The target was the omega subunit of DNA-directed RNA polymerase from Verrucomicrobiota. Its site was a mostly helical surface, with hydrophobic side chains among polar and charged ones, and the binder was a 112-residue nanobody.

Target sequence: MKNILVQDALKKIGTPQTLVNLVSKRVKQLGQGYAPLVHTNPRMTFMDIALQEITDGKLTFESLPIEPDLERPGSQTGLA

Starting nanobody: EVQLVESGGGLVQAGGSLRLSCVASGIGANVDNMAWYRQPPGNERDWVATILHDVPLYADSVKGRFTVSRDNAKNTLYLQMNSLEPEDTATYYCWDLMKDIWGQGTLVTVSS

Co-folded model of the target and the binder:
């Protein structure tokens, strides 16, 4: 049932905010055609897949490219 | 294409309540996996609440005060906000996690 997937993923990640950030990014990647990291079936939505990936330890907040680019030389850095 | 439109924002006294709505419209619109974020004036956006597979999740700062819900027949996501505090002042946005679509936002101002 849906609660179990969310609860298990939450336990793995530790905070709801991080979970939401991870899930939202991963759902977008799956929609773009990235390969699932877990066994899937046709009844699973991308949300189900992302939650299962998190629960199985296939995703961590460090492994997702959800961070801003590290190189944004802002107009205010001042030093070349 | 899907559009999200928030409404229900306004000025409310501290301790008061407000219910925000987010209507999803267009071909393929649904409110199955949705989030509420807010952007306080001069600050970055913060996650508020999310509903995944009928499971609500809340930021610690709103837990027990805010309730996310939806009405699938109307393609509408709701955020019931109780016991509002001045710190809840922000523009509130709904977001479709699956489609990566944001609404335009609705301003909530909580006066002391």
């Amino acid at each position: 049932m849906k609660n179990i997937l969310v609860q298990d993923a939450l336990k793995k990640i530790g905070t709801p905010q991080t979970l939401v950030n991870l899930v939202s990014k991963r759902v977008k990647q799956l929609g773009q055609g990235y390969a699932p990291l877990v066994h899937t079936n046709p009844r699973m939505t991308f949300m189900d897949i992302a939650l299962q990936e998190i629960t199985d330890g296939k995703l961590t907040f460090e492994s997702l490219p959800i961070e801003p680019d590290l190189e944004r030389p802002g107009s205010q850095t001042g030093l070349a | 294409e899907v559009q999200l439109v928030e409404s229900g924002g306004g000025l409310v006294q501290a301790g008061g309540s407000l219910r925000l709505s987010c209507v999803a419209s267009g071909i393929g619109a649904n409110v199955d996996n949705m989030a509420w974020y807010r952007q306080p004036p001069g600050n970055e956006r913060d996650w508020v609440a999310t509903i995944l597979h009928d499971v609500p999740l809340y930021a610690d700062s709103v837990k027990g005060r805010f309730t996310v819900s939806r009405d699938n027949a109307k393609n509408t996501l709701y955020l019931q906000m109780n016991s509002l505090e001045p710190e809840d002042t922000a523009t509130y946005y709904c977001w479709d996690l699956m489609k990566d679509i944001w609404g335009q936002g609705t301003l909530v101002t909580v006066s002391s």

Every structure and outcome here reflects a computational prediction of the interface, and none was measured in a laboratory. Each variant was compared with the best design so far, called the parent sequence. Residues belong to the nanobody unless marked as the target's.

## Variant 1

With p.Leu52Phe/p.Leu97Arg, predicted binding was greatly reduced. Both leucines, in CDR2 and CDR3 respectively, had rested against target Met47, and the variant could not be placed reliably. Extra bulk or a charge beside that hydrophobic side chain may have been responsible.

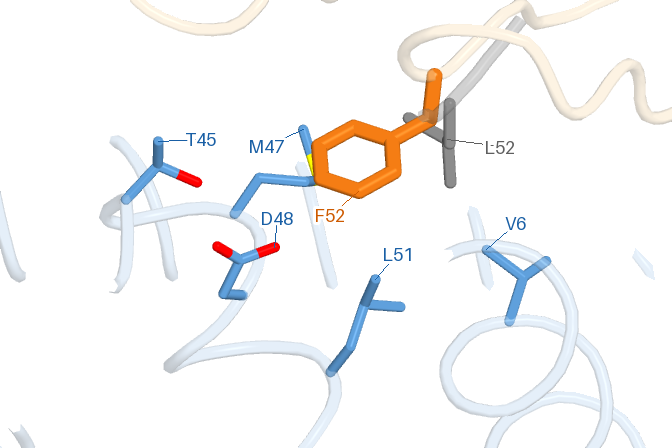
p.Leu52Phe overlaid on the parent pose, with the old side chain gray, the new one orange, and target residues including Val6 and Met47 blue. Here and below, any dashes link polar atoms that lie close in one sampled model; the text goes by what most predictions agree on, which may be fewer bonds.

## Variant 2

p.His53Tyr/p.Leu97Phe gave much higher predicted affinity and became the parent sequence. In CDR2, Tyr53 kept histidine's contacts with target Lys2 and Asp48, added packing against target Met47 and Leu51, and hydrogen-bonded to target Thr45 and the Asp48 backbone. Phe97 extended beyond target Met47 to Ser24 and Val27. Both larger rings plausibly filled the site better, though neither was tested alone.

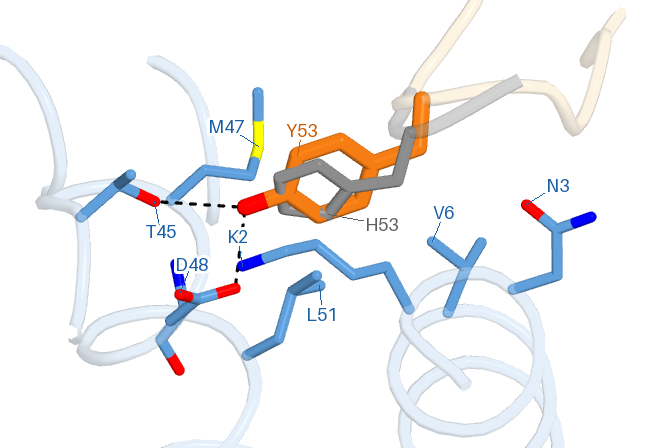
p.His53Tyr among target Lys2, Thr45, Met47, Asp48 and Leu51.

## Variant 3

Predicted binding was sharply reduced by p.Met34Leu/p.Asp54Glu/p.Met98Leu. Position 54 in CDR2 lost its backbone hydrogen bond to target Asn3, while position 98 in CDR3 kept target Val27 but lost Phe46. Residue 34 in CDR1 made no lasting contact either way, so any effect there was probably indirect.

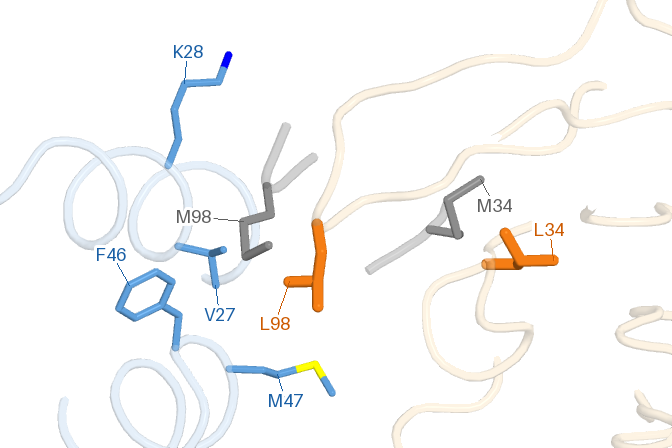
p.Met98Leu and p.Met34Leu, with target Val27 and Phe46.

## Variant 4

For p.Leu52Val/p.Asp54Phe/p.Phe97Pro, predicted affinity was far lower, and no dependable binding arrangement emerged. Leu52 had sat among target Val6, Leu19, Val23 and Met47. Valine might not reach as deeply into that patch, and proline both removed the Phe97 ring and may have distorted CDR3.

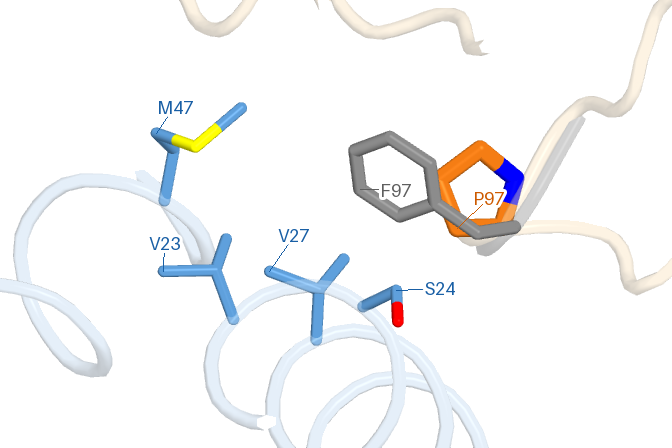
p.Phe97Pro superimposed on the parent pose, near target Ser24, Val27 and Met47.

## Variant 5

p.Leu52Tyr/p.Phe97Leu left predicted binding essentially unchanged and was not kept. Tyr52 retained the hydrophobic patch except for target Leu19, and Leu97 reached the same partners as phenylalanine. Tyr53 lost some hydrogen bonding, perhaps offset by gains such as Leu57 meeting target Leu10.

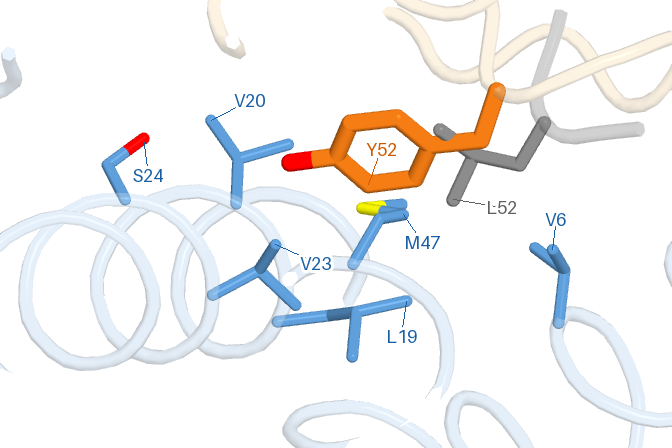
p.Leu52Tyr beside target Val6, Leu19, Val23 and Met47.

## Variant 6

With p.Val31Thr/p.Asp54Glu/p.Met98Leu, predicted binding was improved, making this the parent sequence. Glu54 kept the backbone bond to target Asn3, Leu98 kept target Val27 and Phe46, and Thr31 in CDR1 made no stable contact. The contacts therefore did not explain the gain. Variant 3 shared the substitutions at 54 and 98, suggesting that the accompanying CDR1 change mattered.

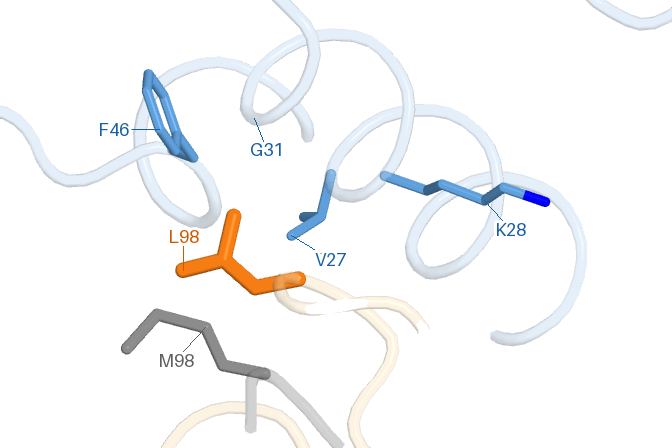
p.Met98Leu next to target Val27 and Phe46.

## Variant 7

Predicted affinity was about the same after p.Asp32Met/p.Lys99Arg, so the parent sequence stayed. Residue 32 in CDR1 only grazed target Met47 before and after, and residue 99 in CDR3 had no consistent partner. Such peripheral positions presumably had little influence.

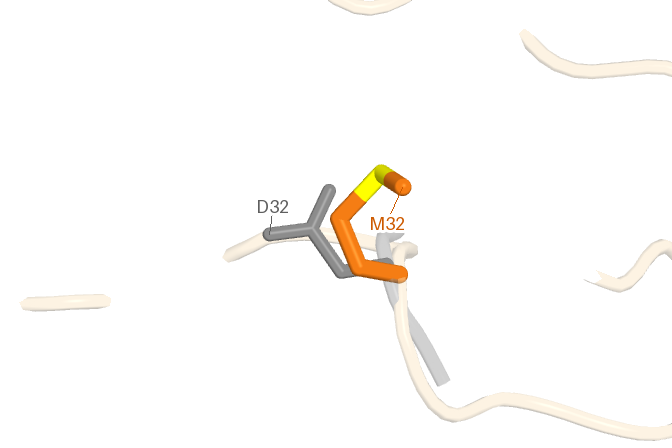
p.Asp32Met, with no target residue near enough to show.

## Variant 8

p.Tyr53Arg/p.Tyr58Phe/p.Asp100Ala reduced predicted binding. Arg53 formed a salt bridge with target Asp48 but gave up the hydrogen bonds to target Thr45 and the Asp48 backbone. In CDR3, Ala100 could not keep aspartate's salt bridge to target Lys28, while residue 58 remained marginal. The nanobody shifted, and the new ion pair apparently did not cover the losses.

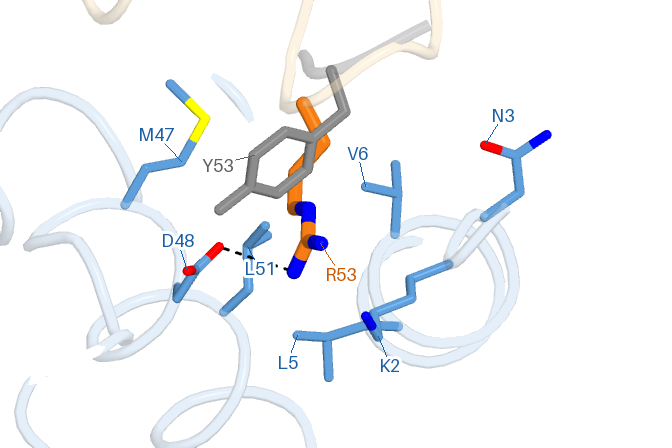
p.Tyr53Arg with target Val6, Met47, Asp48 and Leu51.

## Variant 9

After p.Val55Asp/p.Phe97Leu/p.Asp100Glu, predicted affinity was much lower, with no trustworthy placement. Val55 in CDR2 had lain against target Asn3 and Val6, where burying a carboxylate could be costly. Leu97 had been tolerated in variant 5, making Asp55 a plausible but unproven cause.

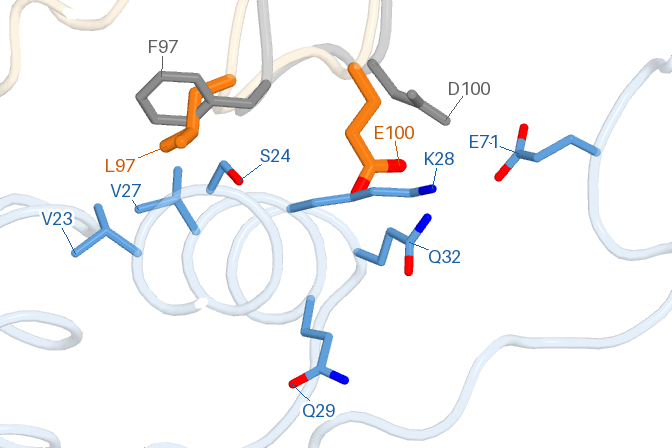
p.Phe97Leu and p.Asp100Glu overlaid on the parent pose, near target Ser24, Val27 and Lys28.

## Variant 10

Predicted binding was effectively unchanged by p.Asn33Phe/p.Asp100Glu, which was not carried forward. Phe33 in CDR1 engaged target Val20, Val23, Ser24 and Met47, and Glu100 preserved the bridge to target Lys28. However, the nanobody moved, separating Trp47 from target Val20 and Leu52 from target Met47. New packing seemed merely to replace old.

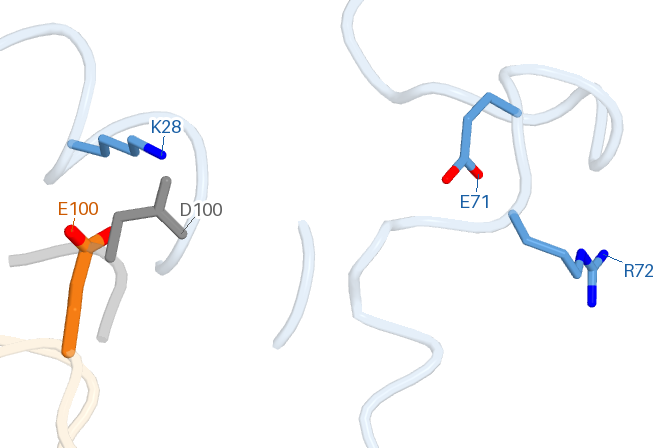
p.Asp100Glu near target Lys28, Glu71 and Arg72.

## Variant 11

p.Phe97Trp/p.Leu98Ile strongly reduced predicted binding. Trp97 lost target Val27 and Met47, Ile98 lost target Phe46, and Trp95 came away from target Ser24 as the pose changed. Both replacements were hydrophobic, so shape probably mattered here as well as chemical class.

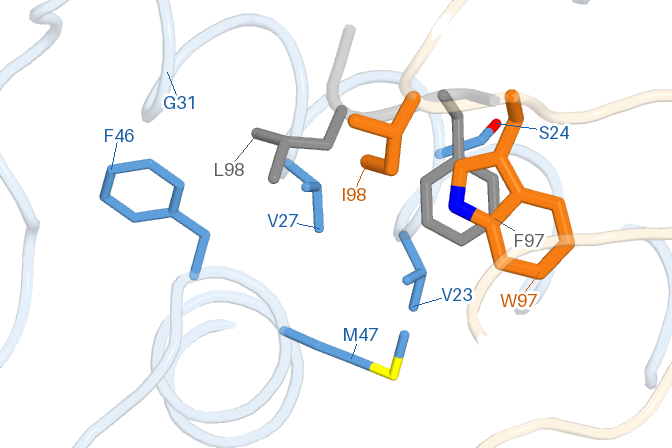
p.Phe97Trp and p.Leu98Ile with target Ser24, Val27, Phe46 and Met47.

## Variant 12

With p.Phe97Gln/p.Leu98Met, predicted affinity was far lower. In a displaced pose, Gln97 kept only target Ser24, and Met98 only target Val27. A polar amide was probably a poor replacement for a ring lying against valine and methionine.

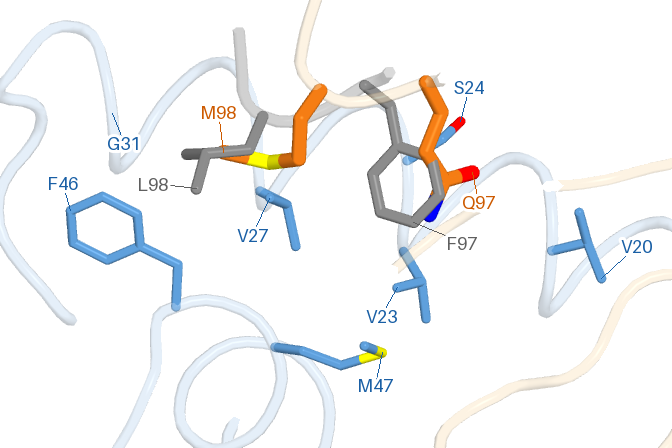
p.Phe97Gln and p.Leu98Met beside target Ser24, Val27, Phe46 and Met47.

## Variant 13

Predicted binding was greatly reduced for p.Leu52Arg/p.Tyr53Leu/p.Leu57Phe, and the complex could not be modelled with confidence. Arginine put a charge at a position that had faced hydrophobic residues, and leucine lacked tyrosine's hydroxyl. Phe57 may also have disturbed the fit of CDR2 against target Pro16 and Val20.

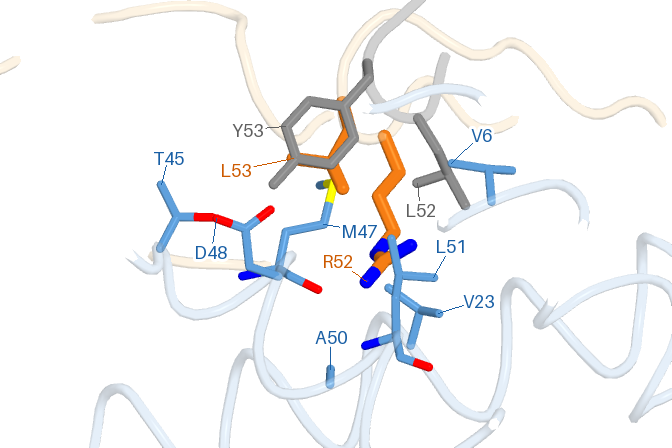
p.Leu52Arg and p.Tyr53Leu placed on the parent pose, with target Val6, Val23, Met47 and Asp48.

## Variant 14

p.Thr50Ile/p.Tyr53Asp/p.Tyr58His gave much lower predicted affinity. Asp53 paired with target Lys2 but lost tyrosine's hydrogen bonds and sat near target Asp48, where repulsion was likely. Elsewhere in CDR2, Ile50 gained target Pro16 and His58 made no lasting contact. The nanobody shifted, pulling Trp47 off target Val20.

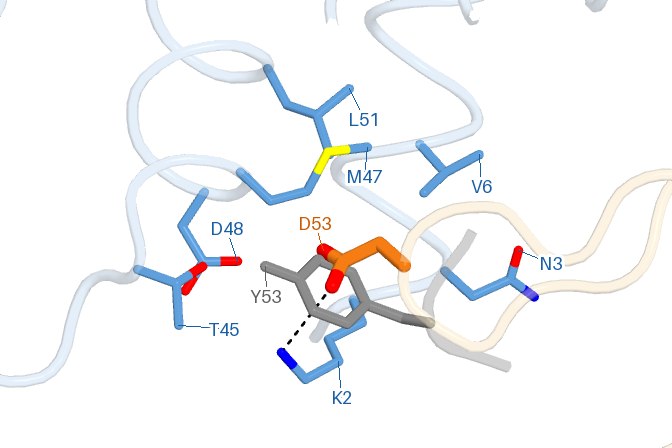
p.Tyr53Asp among target Lys2, Thr45, Met47 and Asp48.

## Variant 15

For p.Leu52Phe/p.Tyr53Trp, predicted binding was heavily reduced. Phe52 exchanged target Val23 for Val20, while Trp53 still packed but made none of tyrosine's hydrogen bonds. The larger rings may have pushed CDR2 out of position, since Glu54 also lost its bond to target Asn3.

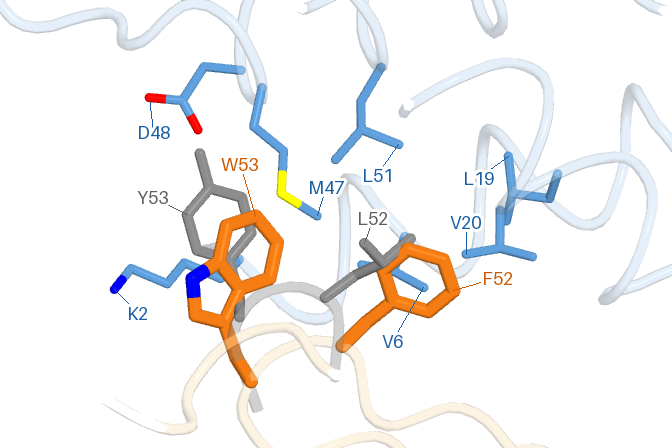
p.Tyr53Trp and p.Leu52Phe near target Val6, Val20, Met47 and Asp48.

## Variant 16

Predicted affinity was far lower with p.Leu52Phe/p.Tyr53Val/p.Leu57Phe. Phe52 covered the hydrophobic patch in a shifted pose, and Phe57 traded target Val20 for Leu10. Val53, however, only brushed target Asn3 and Met47. Packing at 52 apparently could not make up for so short a side chain at 53.

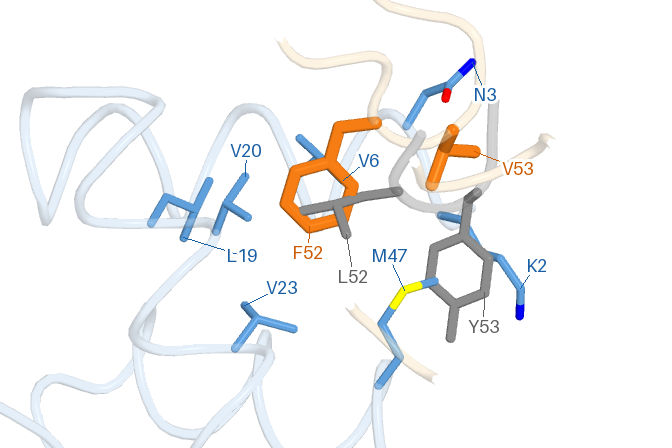
p.Leu52Phe and p.Tyr53Val with target Asn3, Val6, Val20 and Met47.

## Variant 17

p.Glu54Asp/p.Leu98Phe/p.Asp100Glu lowered predicted affinity. Each substituted position kept its partners, but the nanobody moved. Leu52 left target Val23, Trp95 left target Ser24, and Tyr53 lost its bond to the target Asp48 backbone. Accommodating the bulkier Phe98 may have caused these distant losses.

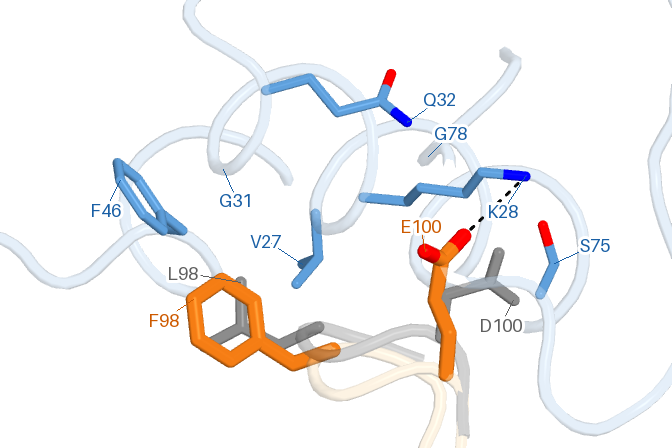
p.Asp100Glu and p.Leu98Phe beside target Val27, Lys28 and Phe46.

## Variant 18

With p.Tyr53His/p.Asp100Gln, predicted binding was roughly unchanged, and the parent sequence was retained. His53 still hydrogen-bonded to target Asp48, though not Thr45, and Gln100 touched target Lys28 without a salt bridge. The altered pose brought Asn33 to target Met47 and Phe97 to target Val20, possibly compensating.

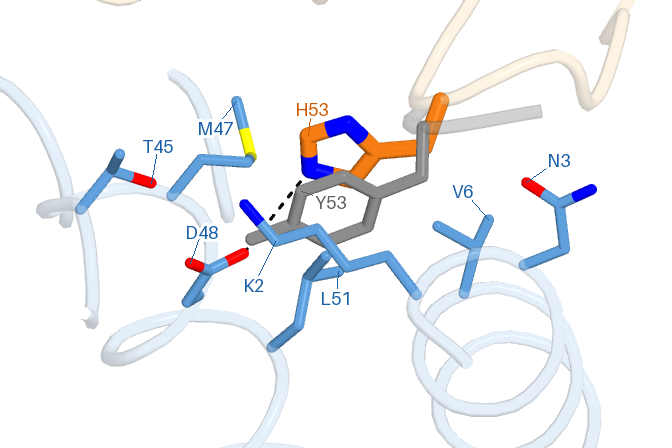
p.Tyr53His near target Lys2, Val6, Thr45 and Asp48.

## Variant 19

Predicted binding was sharply reduced by p.Thr50Gln/p.Leu98Met. Gln50 still met target Val20, but Met98 lacked leucine's contact with target Phe46, and Leu52, Tyr53 and Leu57 all lost interactions as the pose moved. Methionine had served well in variant 2, so crowding by the longer glutamine was a reasonable suspicion.

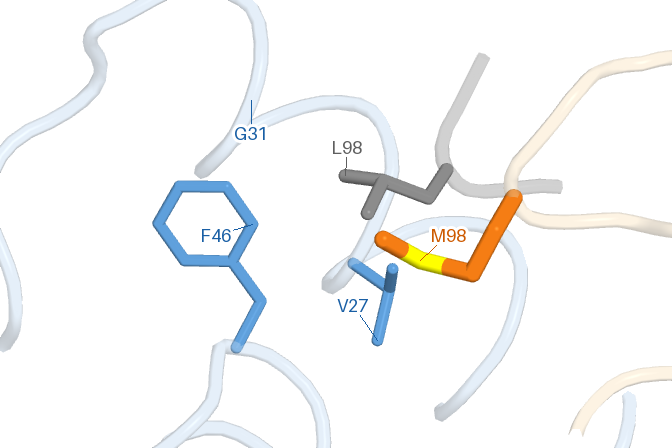
p.Leu98Met with target Val27, Gly31 and Phe46.

## The resulting design

Variant 6 was the best overall, carrying p.Val31Thr/p.His53Tyr/p.Asp54Glu/p.Leu97Phe/p.Met98Leu. Its predicted affinity was much higher than the starting design's, and its interface was modelled with moderate confidence.

Final nanobody: EVQLVESGGGLVQAGGSLRLSCVASGIGANTDNMAWYRQPPGNERDWVATILYEVPLYADSVKGRFTVSRDNAKNTLYLQMNSLEPEDTATYYCWDFLKDIWGQGTLVTVSS

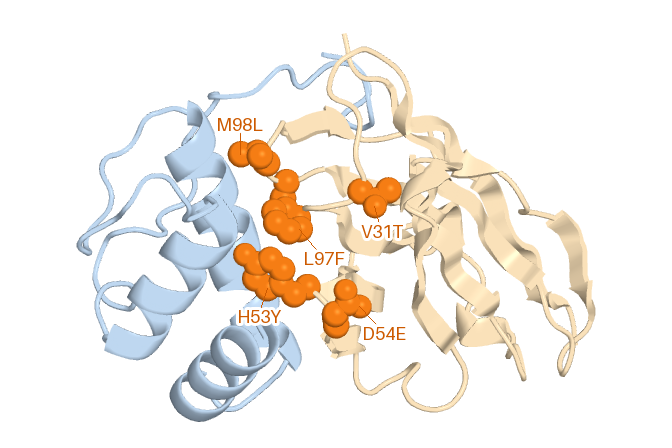
The whole final complex, with the target pale blue, the nanobody pale orange and side chains differing from the start as orange spheres.

The predictions favored a mainly hydrophobic interface carried by CDR2 and CDR3. Leu52 fitted among target Val6, Leu19, Val23 and Met47, Phe97 covered target Ser24, Val27 and Met47, and Leu98 reached target Val27 and Phe46. Framework Trp47, together with Thr50 and Leu57, covered target Val20, while Val55 met target Val6 and Trp95 met target Ser24.

At 53, they favored a ring able to hydrogen-bond to target Asp48, chiefly tyrosine, although histidine held level in one combination. An acidic residue at 100 suited target Lys28, but that salt bridge did not appear essential.

They disfavored variants that put charge at 52, 55 or 97, acidic or aliphatic residues at 53, phenylalanine at 52, tryptophan at 53 or 97, or proline or glutamine at 97. Because substitutions always came in groups, these preferences remain inferences. In general, extra packing did not improve predicted binding when it came with a shift in the nanobody's pose.